Student: This site mixes charged and greasy side chains on neighbouring helices. How does an antibody satisfy both?

Tutor: In general, it needs polar partners for any charges it covers and a close fit against the hydrocarbon. The target here is a bacterial heme-binding protein. All structures and binding effects are computer predictions, not measurements.

Student: The target sequence is: MNFKKAVQYLEAAKSIGEEQGVQVSVAVLDAAGHLVLVARGKEEAWHGPYMAIGKARLAAAFRKPTSELMEQWKDRPMFGQSLTEIIPGGVTLNKGGFPIFEDGVCIGALGIGGGSPDIDHDIALKTVNSLVKSP

The starting antibody Fv is: VH: QVQLVESGGGVVQPGRSLRLSCAASGFTFSKYSMHWVRQTPDRGLEWVAIIYSVFNLKFYADSVKGRFTISRDNYKNTLYLQMNSLRAEDTAVYFCARKNKKEGESMGFAYWGQGTLVTVSS VL: DIQMTQSPSTLSASVGDRVTITCRASQSIDRFLAWYQQKPGKAPKLLIYKASSLETGVPSRFSGSGSGTEFTLTISGLQPDDFVTYYCLQSLVGETFGQGTKVEIK

Folding the sequences together gives this model.
Amino acid sequence: MNFKKAVQYLEAAKSIGEEQGVQVSVAVLDAAGHLVLVARGKEEAWHGPYMAIGKARLAAAFRKPTSELMEQWKDRPMFGQSLTEIIPGGVTLNKGGFPIFEDGVCIGALGIGGGSPDIDHDIALKTVNSLVKSP
Amino acid sequence: QVQLVESGGGVVQPGRSLRLSCAASGFTFSKYSMHWVRQTPDRGLEWVAIIYSVFNLKFYADSVKGRFTISRDNYKNTLYLQMNSLRAEDTAVYFCARKNKKEGESMGFAYWGQGTLVTVSS
Amino acid sequence: DIQMTQSPSTLSASVGDRVTITCRASQSIDRFLAWYQQKPGKAPKLLIYKASSLETGVPSRFSGSGSGTEFTLTISGLQPDDFVTYYCLQSLVGETFGQGTKVEIK
């Protein structure tokens, strides 16, 4: 994941969110879970960027959408809670985080925050599935 | 003044193809996502497809996925819908539509064309 | 998939009446609902967005209310031009129209 590609994910996610009537926070991380970029959604929602980062970090760590991790761990809430203490920088166990794959290899992760969990999930899913390989 | 004008409708046989156009004026076309919506007397309004303003991102209703292709030409301010493998149930009036925006958020389909009729029959 | 159900399908009323049209969503759509009016042979016209906000140029006799799963369009003091079809639209996830409500003159 380089900066130019991360900007493409950011612009796509913002455009999809805008068309659904929401201003979302967007985070793009590399495969190691390090931040490449983050943008705040609504100005007053200062917590949005941090939630987006936490969702992307969780998706990068497990190579799965955060929605699937939530379902997988629904009967183990203490395990989910422990991850927020163990993973450096923290994670957000809520819908809206997706790993990004190219040719079967995880190159990073996308996190969407500031909407409802279902909206954040839909934006993240559409963004990850719709970006065509760079020219 | 925002104006959208569809064209290219007609009568075609099942399995054939048809291409619809929507000429746009009165706004910066390249900055807006564009939609197709269709209507039949018995099924009402059905959303068909979107093409976003960035990266030509596209999404389709399940009923048309794999058969229809939405596209745009920002130099000609024109939206297109390529309809392949047409079926009787695709018979409808096809509208192009654009959402209104306030403070960077879309509010609803405020702008529509007049529609163009597509009839698929043997 | 979010299903939208309008009721009634057809409504008979007289000029000057107050009428209400209801839309129900199969799951919560917050306030991401719009109302449209459509005259025969014409494109839909946006009346209400975000459940209750009146679009510019729409007469104040139209009003919208609701959130979550149940929404209403109210027309207070029906005019001759209001005897047409009305649709709701959810835009939370995708775009799904209700099946429509035809308002007919009694």
């Amino acid at each position: 994941m380089n900066f130019k590609k991360a900007v493409q994910y950011l612009e796509a996610a913002k455009s999809i969110g805008e068309e659904q009537g929401v201003q979302v926070s967007v985070a793009v991380l590399d495969a190691a879970g390090h931040l490449v970029l983050v943008a705040r959604g609504k100005e007053e929602a200062w917590h949005g960027p941090y939630m987006a980062i936490g969702k992307a970090r969780l998706a990068a760590a497990f190579r799965k959408p955060t929605s699937e991790l939530m379902e997988q761990w629904k009967d183990r809430p203490m395990f989910g809670q422990s991850l927020t203490e163990i993973i450096p920088g923290g994670v957000t166990l809520n819908k809206g985080g997706f790993p990004i794959f190219e040719d079967g290899v995880c190159i990073g992760a996308l996190g969407i925050g500031g909407g409802s969990p279902d909206i954040d999930h839909d934006i993240a899913l559409k963004t990850v599935n719709s970006l065509v390989k760079s020219p | 003044q925002v104006q959208l004008v569809e064209s290219g409708g007609g009568v075609v046989q099942p399995g054939r193809s048809l291409r619809l156009s929507c000429a746009a004026s009165g706004f910066t076309f390249s900055k807006y996502s564009m939609h197709w919506v269709r209507q039949t007397p018995d099924r009402g309004l059905e959303w068909v497809a979107i093409i976003y303003s960035v990266f030509n991102l596209k999404f389709y209703a399940d009923s048309v996925k794999g058969r229809f292709t939405i596209s745009r030409d920002n130099y000609k301010n024109t939206l297109y819908l390529q309809m392949n493998s047409l079926r009787a149930e695709d018979t409808a009036v096809y509208f192009c539509a654009r959402k209104n925006k306030k403070e960077g958020e879309s509010m609803g389909f405020a702008y529509w064309g007049q529609g163009t009729l597509v009839t698929v029959s043997s | 998939d979010i299903q939208m159900t309008q009721s009634p399908s057809t409504l008979s009323a007289s000029v000057g009446d107050r009428v209400t049209i209801t839309c129900r969503a199969s799951q919560s759509i917050d306030r991401f609902l719009a109302w449209y009016q459509q005259k025969p042979g014409k494109a839909p016209k946006l009346l209400i967005y975000k459940a209750s906000s009146l679009e510019t140029g729409v007469p104040s006799r139209f009003s919208g209310s609701g959130s979550g799963t149940e929404f209403t369009l109210t027309i207070s003091g029906l005019q001759p031009d209001d005897f047409v079809t009305y649709y709701c639209l959810q835009s939370l996830v995708g775009e799904t129209f209700g099946q429509g409500t035809k308002v007919e003159i009694k």

I number each chain sequentially and label antibody residues VH or VL; unlabelled residues belong to the target. The first mutant has D to E at position 30 of VL, in CDR-L1, where aspartate makes no lasting target contact. What happens?

Tutor: The edit is predicted to stabilize the complex, and this becomes the working design. VL E30 hydrogen-bonds to S116, on a target loop. The extra methylene probably brings the carboxylate within reach.

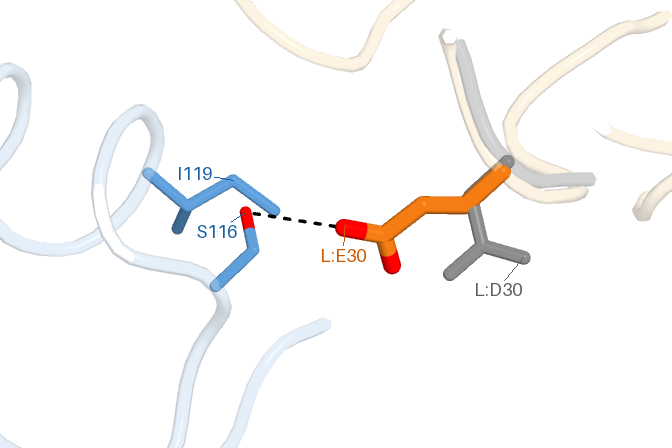
D to E at position 30 of VL near S116 and I119, with the old side chain gray, the new one orange and target residues blue. Only one of the repeated predictions is pictured each time, with dashes for its possible hydrogen bonds; the discussion ignores those that don't recur across predictions.

Student: Now take two edits in CDR-H3 of VH: E to Q at position 105 and S to A at position 106. The glutamate forms a salt bridge with K42, while the serine only grazes E19 and G21.

Tutor: Together they are predicted to stabilize the complex, so both join the working design. VH Q105 lies against E18, G21 and Q23 and hydrogen-bonds to the V22 backbone. VH A106 rests on E19 and makes a backbone-to-backbone hydrogen bond with E18. The loop may sit better, though this mutant cannot separate the edits.

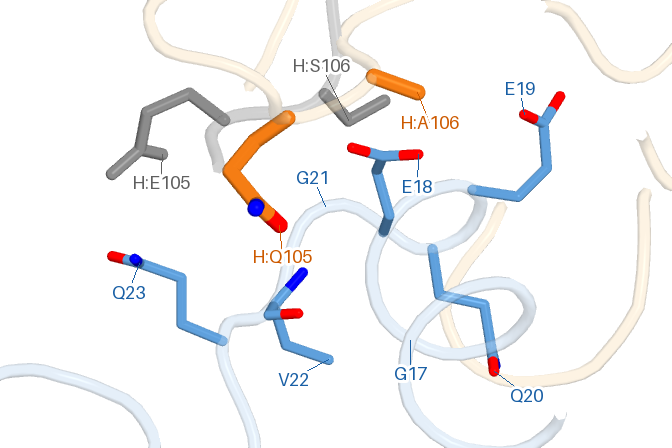
E to Q at position 105 and S to A at position 106 of VH, beside target residues G17 through Q23.

Student: What about E to D at position 30 with V to I at position 93, both in VL? The glutamate bonds to S116, and the CDR-L3 valine touches D122.

Tutor: Predicted stability is about the same, so neither is kept. VL I93 reaches D118 as well as D122, while the S116 bond and the salt bridge from VH K101 to E18 disappear. Gains and losses may cancel.

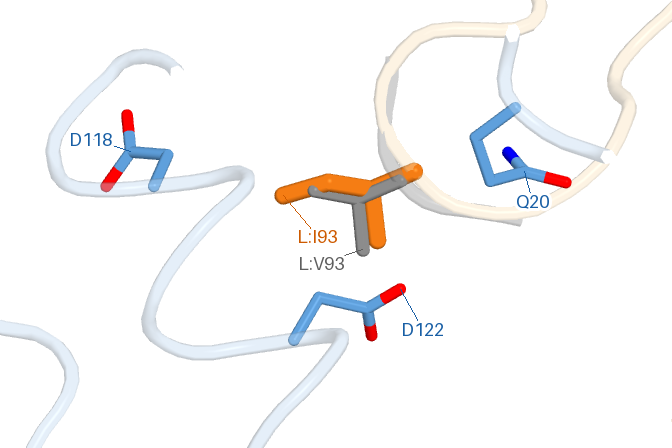
V to I at position 93 of VL, near Q20, D118 and D122.

Student: And V to I at position 93 of VL alone, where valine meets D122?

Tutor: Again the prediction hardly moves, and valine stays. Isoleucine simply touches D122 too. With no sign that it compensates for anything, the previous mutant suggests that the benefit of VL E30 depends on context.

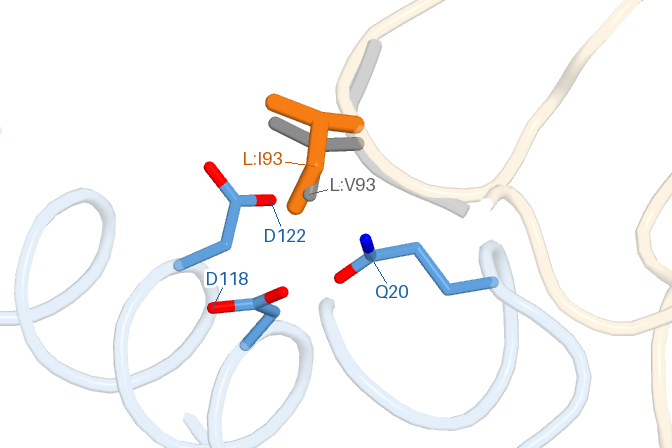
V to I at position 93 of VL as a single edit, with Q20, D118 and D122.

Student: Nearby is S to G at position 91 of VL. That serine just brushes Q20.

Tutor: This is predicted to leave stability essentially unchanged, and the working design stands. Glycine brushes Q20 as well, so the hydroxyl seems to contribute little.

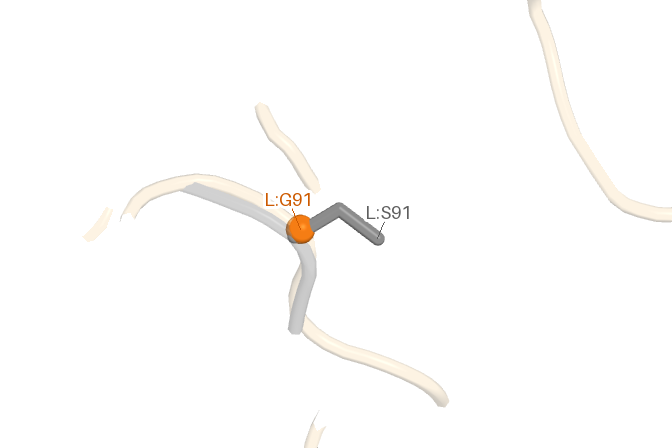
S to G at position 91 of VL, with no target residue close enough to be drawn.

Student: Suppose we combine Y to V at position 52 of VH with F to M at position 32 of VL. The CDR-H2 tyrosine covers S15, I16 and E19; the CDR-L1 phenylalanine covers V22 and I119.

Tutor: That pair is predicted to destabilize the complex severely and is dropped. Valine scarcely reaches S15 and E19, and methionine only skims Q20. Despite some new contacts elsewhere, VH H35 loses its hydrogen bond to E19, VH K101 its salt bridge, and VL V93 its contact with D122. Removing two broad rings probably loosens the interface, but their shares are unclear.

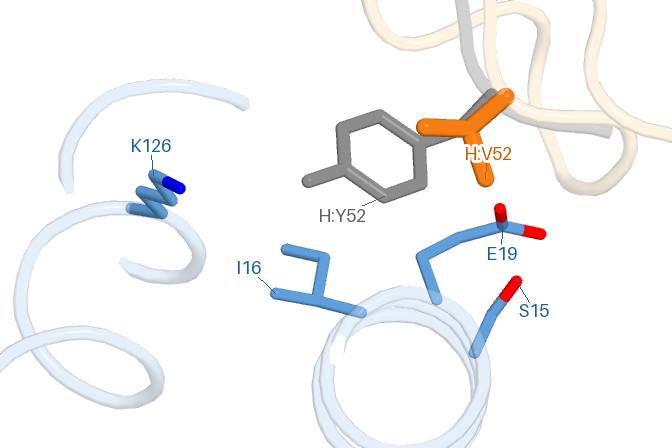
Y to V at position 52 of VH, near S15, I16, E19 and K126.

Student: How about S to N at position 33 and S to L at position 53 of VH? The first serine, in CDR-H1, lies against E19; the second has only a glancing contact with S15.

Tutor: The complex is predicted to be about as stable as before, so neither is adopted. VH N33 hydrogen-bonds to E19, while VH L53 finds no steady partner. VH F59 picks up I16 and the VL S91 backbone bonds to Q20, but VH L57 loses I16 and the E18 salt bridge goes. These shifts may offset one another.

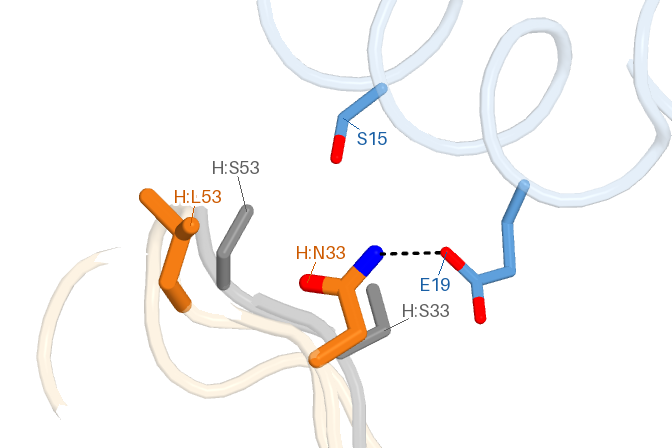
S to N at position 33 and S to L at position 53 of VH, with S15 and E19.

Student: In CDR-H2, what does F to Y at position 59 of VH do? The ring sits against K126.

Tutor: It has no appreciable predicted effect, and phenylalanine remains. Tyrosine keeps the K126 contact, while VH L57 gains L131 and VH Y52 loses S15. Either ring can presumably lie along the lysine's hydrocarbon stem.

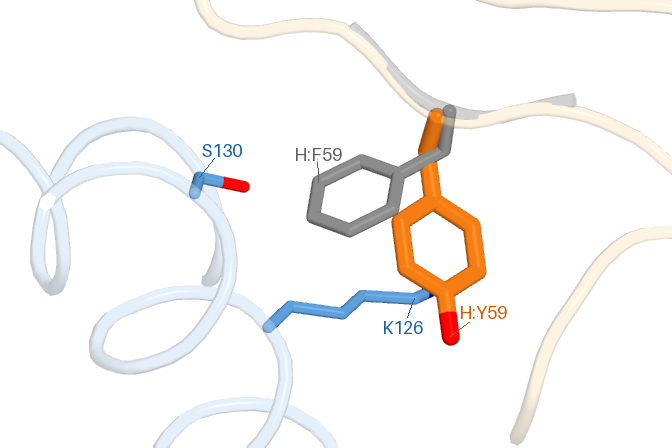
F to Y at position 59 of VH, beside K126 and S130.

Student: Consider F to V at position 32 of VL, the ring that contacts V22 and I119.

Tutor: Valine is predicted to destabilize the complex, so it is set aside. It loses both contacts and merely grazes Q20. VH Q105 gains a bond to the G21 backbone, but VL E30 loses S116. Valine is hydrophobic, yet apparently too short to span this patch.

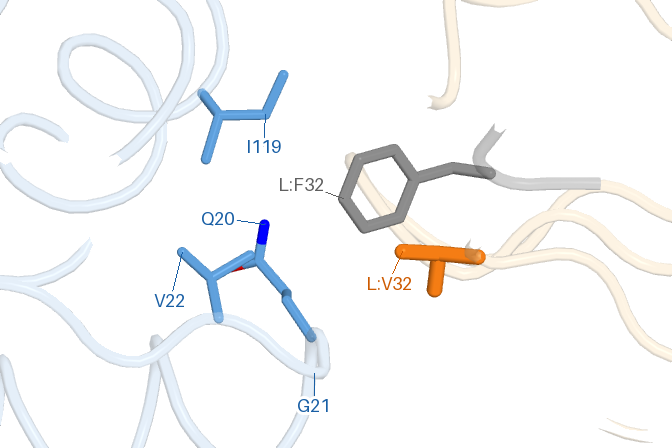
F to V at position 32 of VL, near Q20, G21, V22 and I119.

Student: What if we make Q to E at position 105 of VH? Glutamine touches E18, G21 and Q23 and bonds to the V22 backbone.

Tutor: The predictions show little difference, and glutamine stays. Glutamate lies along G21, V22 and Q23 and restores the K42 salt bridge, while the VH E103 backbone bonds to Q23. Since either residue serves, the earlier paired gain probably owes more to VH A106.

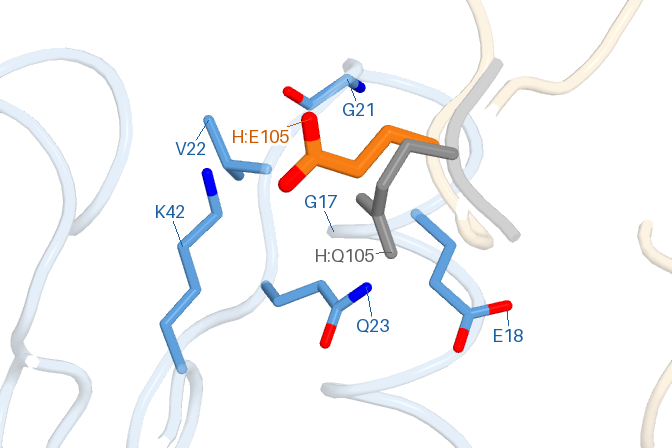
Q to E at position 105 of VH, with E18, G21, V22, Q23 and K42.

Student: Then there is L to Y at position 57 of VH. This CDR-H2 leucine nestles against A12, I16 and S130.

Tutor: Tyrosine is predicted to destabilize the complex strongly, and leucine is retained. The ring keeps A12 and S130 but trades I16 for L131. A long, flat side chain may fit poorly between these helices, although that trade alone hardly explains so large an effect.

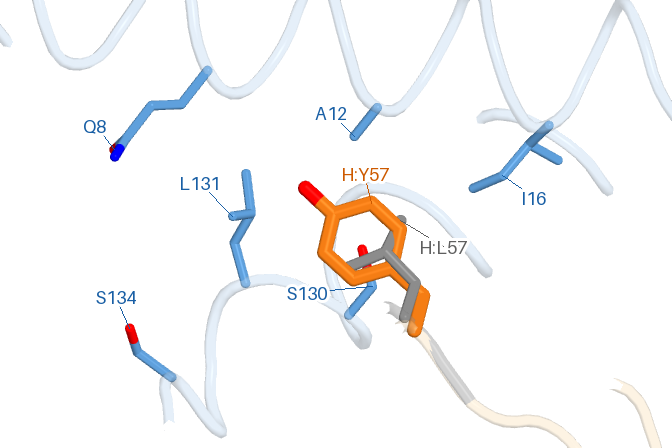
L to Y at position 57 of VH, among A12, I16, S130 and L131.

Student: Another VH mutant has F to S at position 55 and A to L at position 106. The CDR-H2 phenylalanine covers Q8, E11 and A12; the alanine touches E19 and bonds to E18 through its backbone.

Tutor: Predicted stability is roughly level, and the working design is unchanged. However, the antibody docks differently. VH S55 hydrogen-bonds to E11, and VH L106 now meets I16, Q20 and D122. A different set of contacts seems to compensate, so this says little about either edit in the original arrangement.

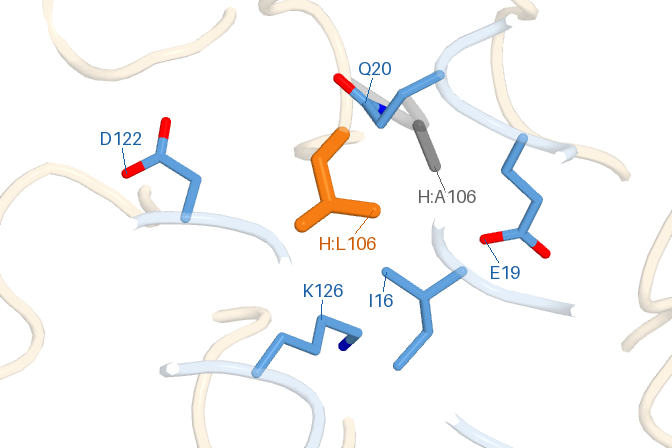
A to L at position 106 of VH, with the old binder laid onto the new pose, near I16, E19, Q20, D122 and K126.

Student: And F to Y at position 32 of VL, where phenylalanine spans V22 and I119?

Tutor: The model predicts that it destabilizes the complex, so we keep phenylalanine. Tyrosine holds I119 but loses V22. Its hydroxyl may shift the ring, and every replacement tried here gives up V22, suggesting that reaching both hydrophobic residues matters.

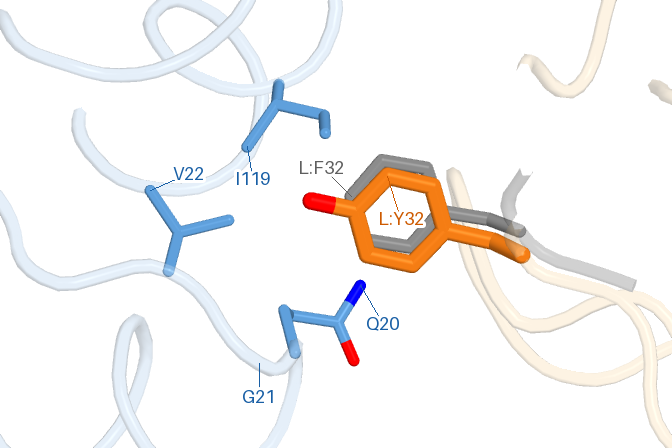
F to Y at position 32 of VL, beside Q20, G21, V22 and I119.

Student: What follows from F to R at position 55 with A to E at position 106 of VH? The old residues contact Q8, E11 and A12, and E18 and E19, respectively.

Tutor: This mutant is predicted to destabilize the complex greatly and is discarded. No reliable docking arrangement emerges, so its contacts are unknown. A carboxylate beside E18 and E19 could be repelled, but neither edit can be blamed individually.

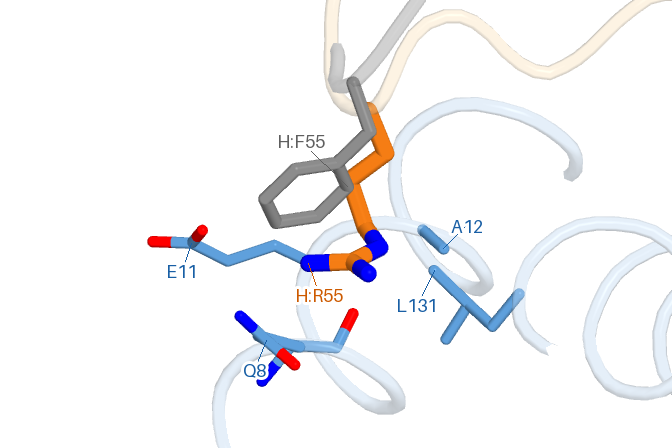
F to R at position 55 of VH, with the mutant laid onto the earlier design's pose, near Q8, E11, A12 and L131.

Student: What about S to N at position 33 of VH by itself, replacing the serine against E19?

Tutor: On its own, it is predicted to stabilize the complex, and it enters the working design. Asparagine keeps the E19 contact and adds a hydrogen bond, while VH F59 gains I16 and S130. The longer amide probably reaches the carboxylate better. VH L53 may have masked that benefit earlier.

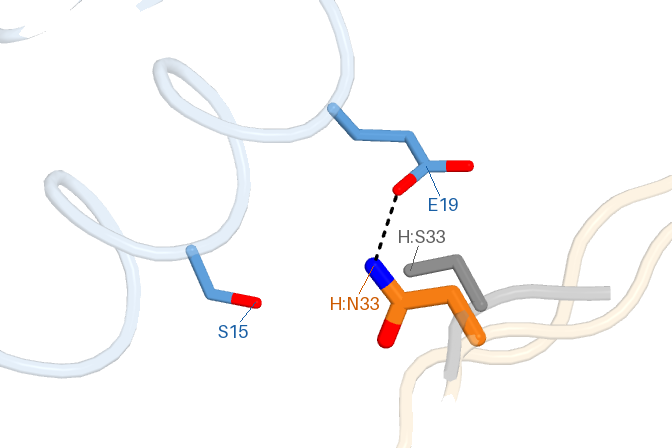
S to N at position 33 of VH as a single edit, with S15 and E19.

Student: Which design comes out best overall?

Tutor: This one, carrying VH N33, VH Q105, VH A106 and VL E30. It is predicted to form a far more stable complex than the starting antibody, with a confidently modelled interface.

Its sequence is: VH: QVQLVESGGGVVQPGRSLRLSCAASGFTFSKYNMHWVRQTPDRGLEWVAIIYSVFNLKFYADSVKGRFTISRDNYKNTLYLQMNSLRAEDTAVYFCARKNKKEGQAMGFAYWGQGTLVTVSS VL: DIQMTQSPSTLSASVGDRVTITCRASQSIERFLAWYQQKPGKAPKLLIYKASSLETGVPSRFSGSGSGTEFTLTISGLQPDDFVTYYCLQSLVGETFGQGTKVEIK

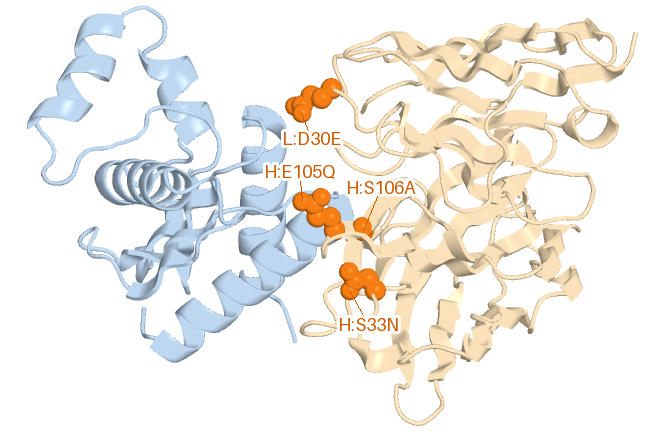
The whole final complex, with the target pale blue, the binder pale orange and side chains that differ from the start as orange spheres.

Student: So what does this target want from a binder?

Tutor: The predictions favor hydrogen-bond donors around E19: VH N33 and VH H35 at its side chain, and VH K99 at its backbone. E18 pairs with the positive VH K101 and the backbone of a small VH A106. At the edge, VL E30 reaches S116, though its advantage is less consistent.

They also favor closely fitted hydrophobic groups: VL F32 across V22 and I119, VH L57 against A12 and I16, and probably the rings of VH Y52 and VH F55 along the helix bearing E19. VH positions 59 and 105 and VL positions 91 and 93 tolerate the modest changes tried.

They argue against shrinking VL F32 or adding a hydroxyl to it, especially the pairing of VL M32 with VH V52, against tyrosine at VH position 57, and against combining VH R55 with VH E106.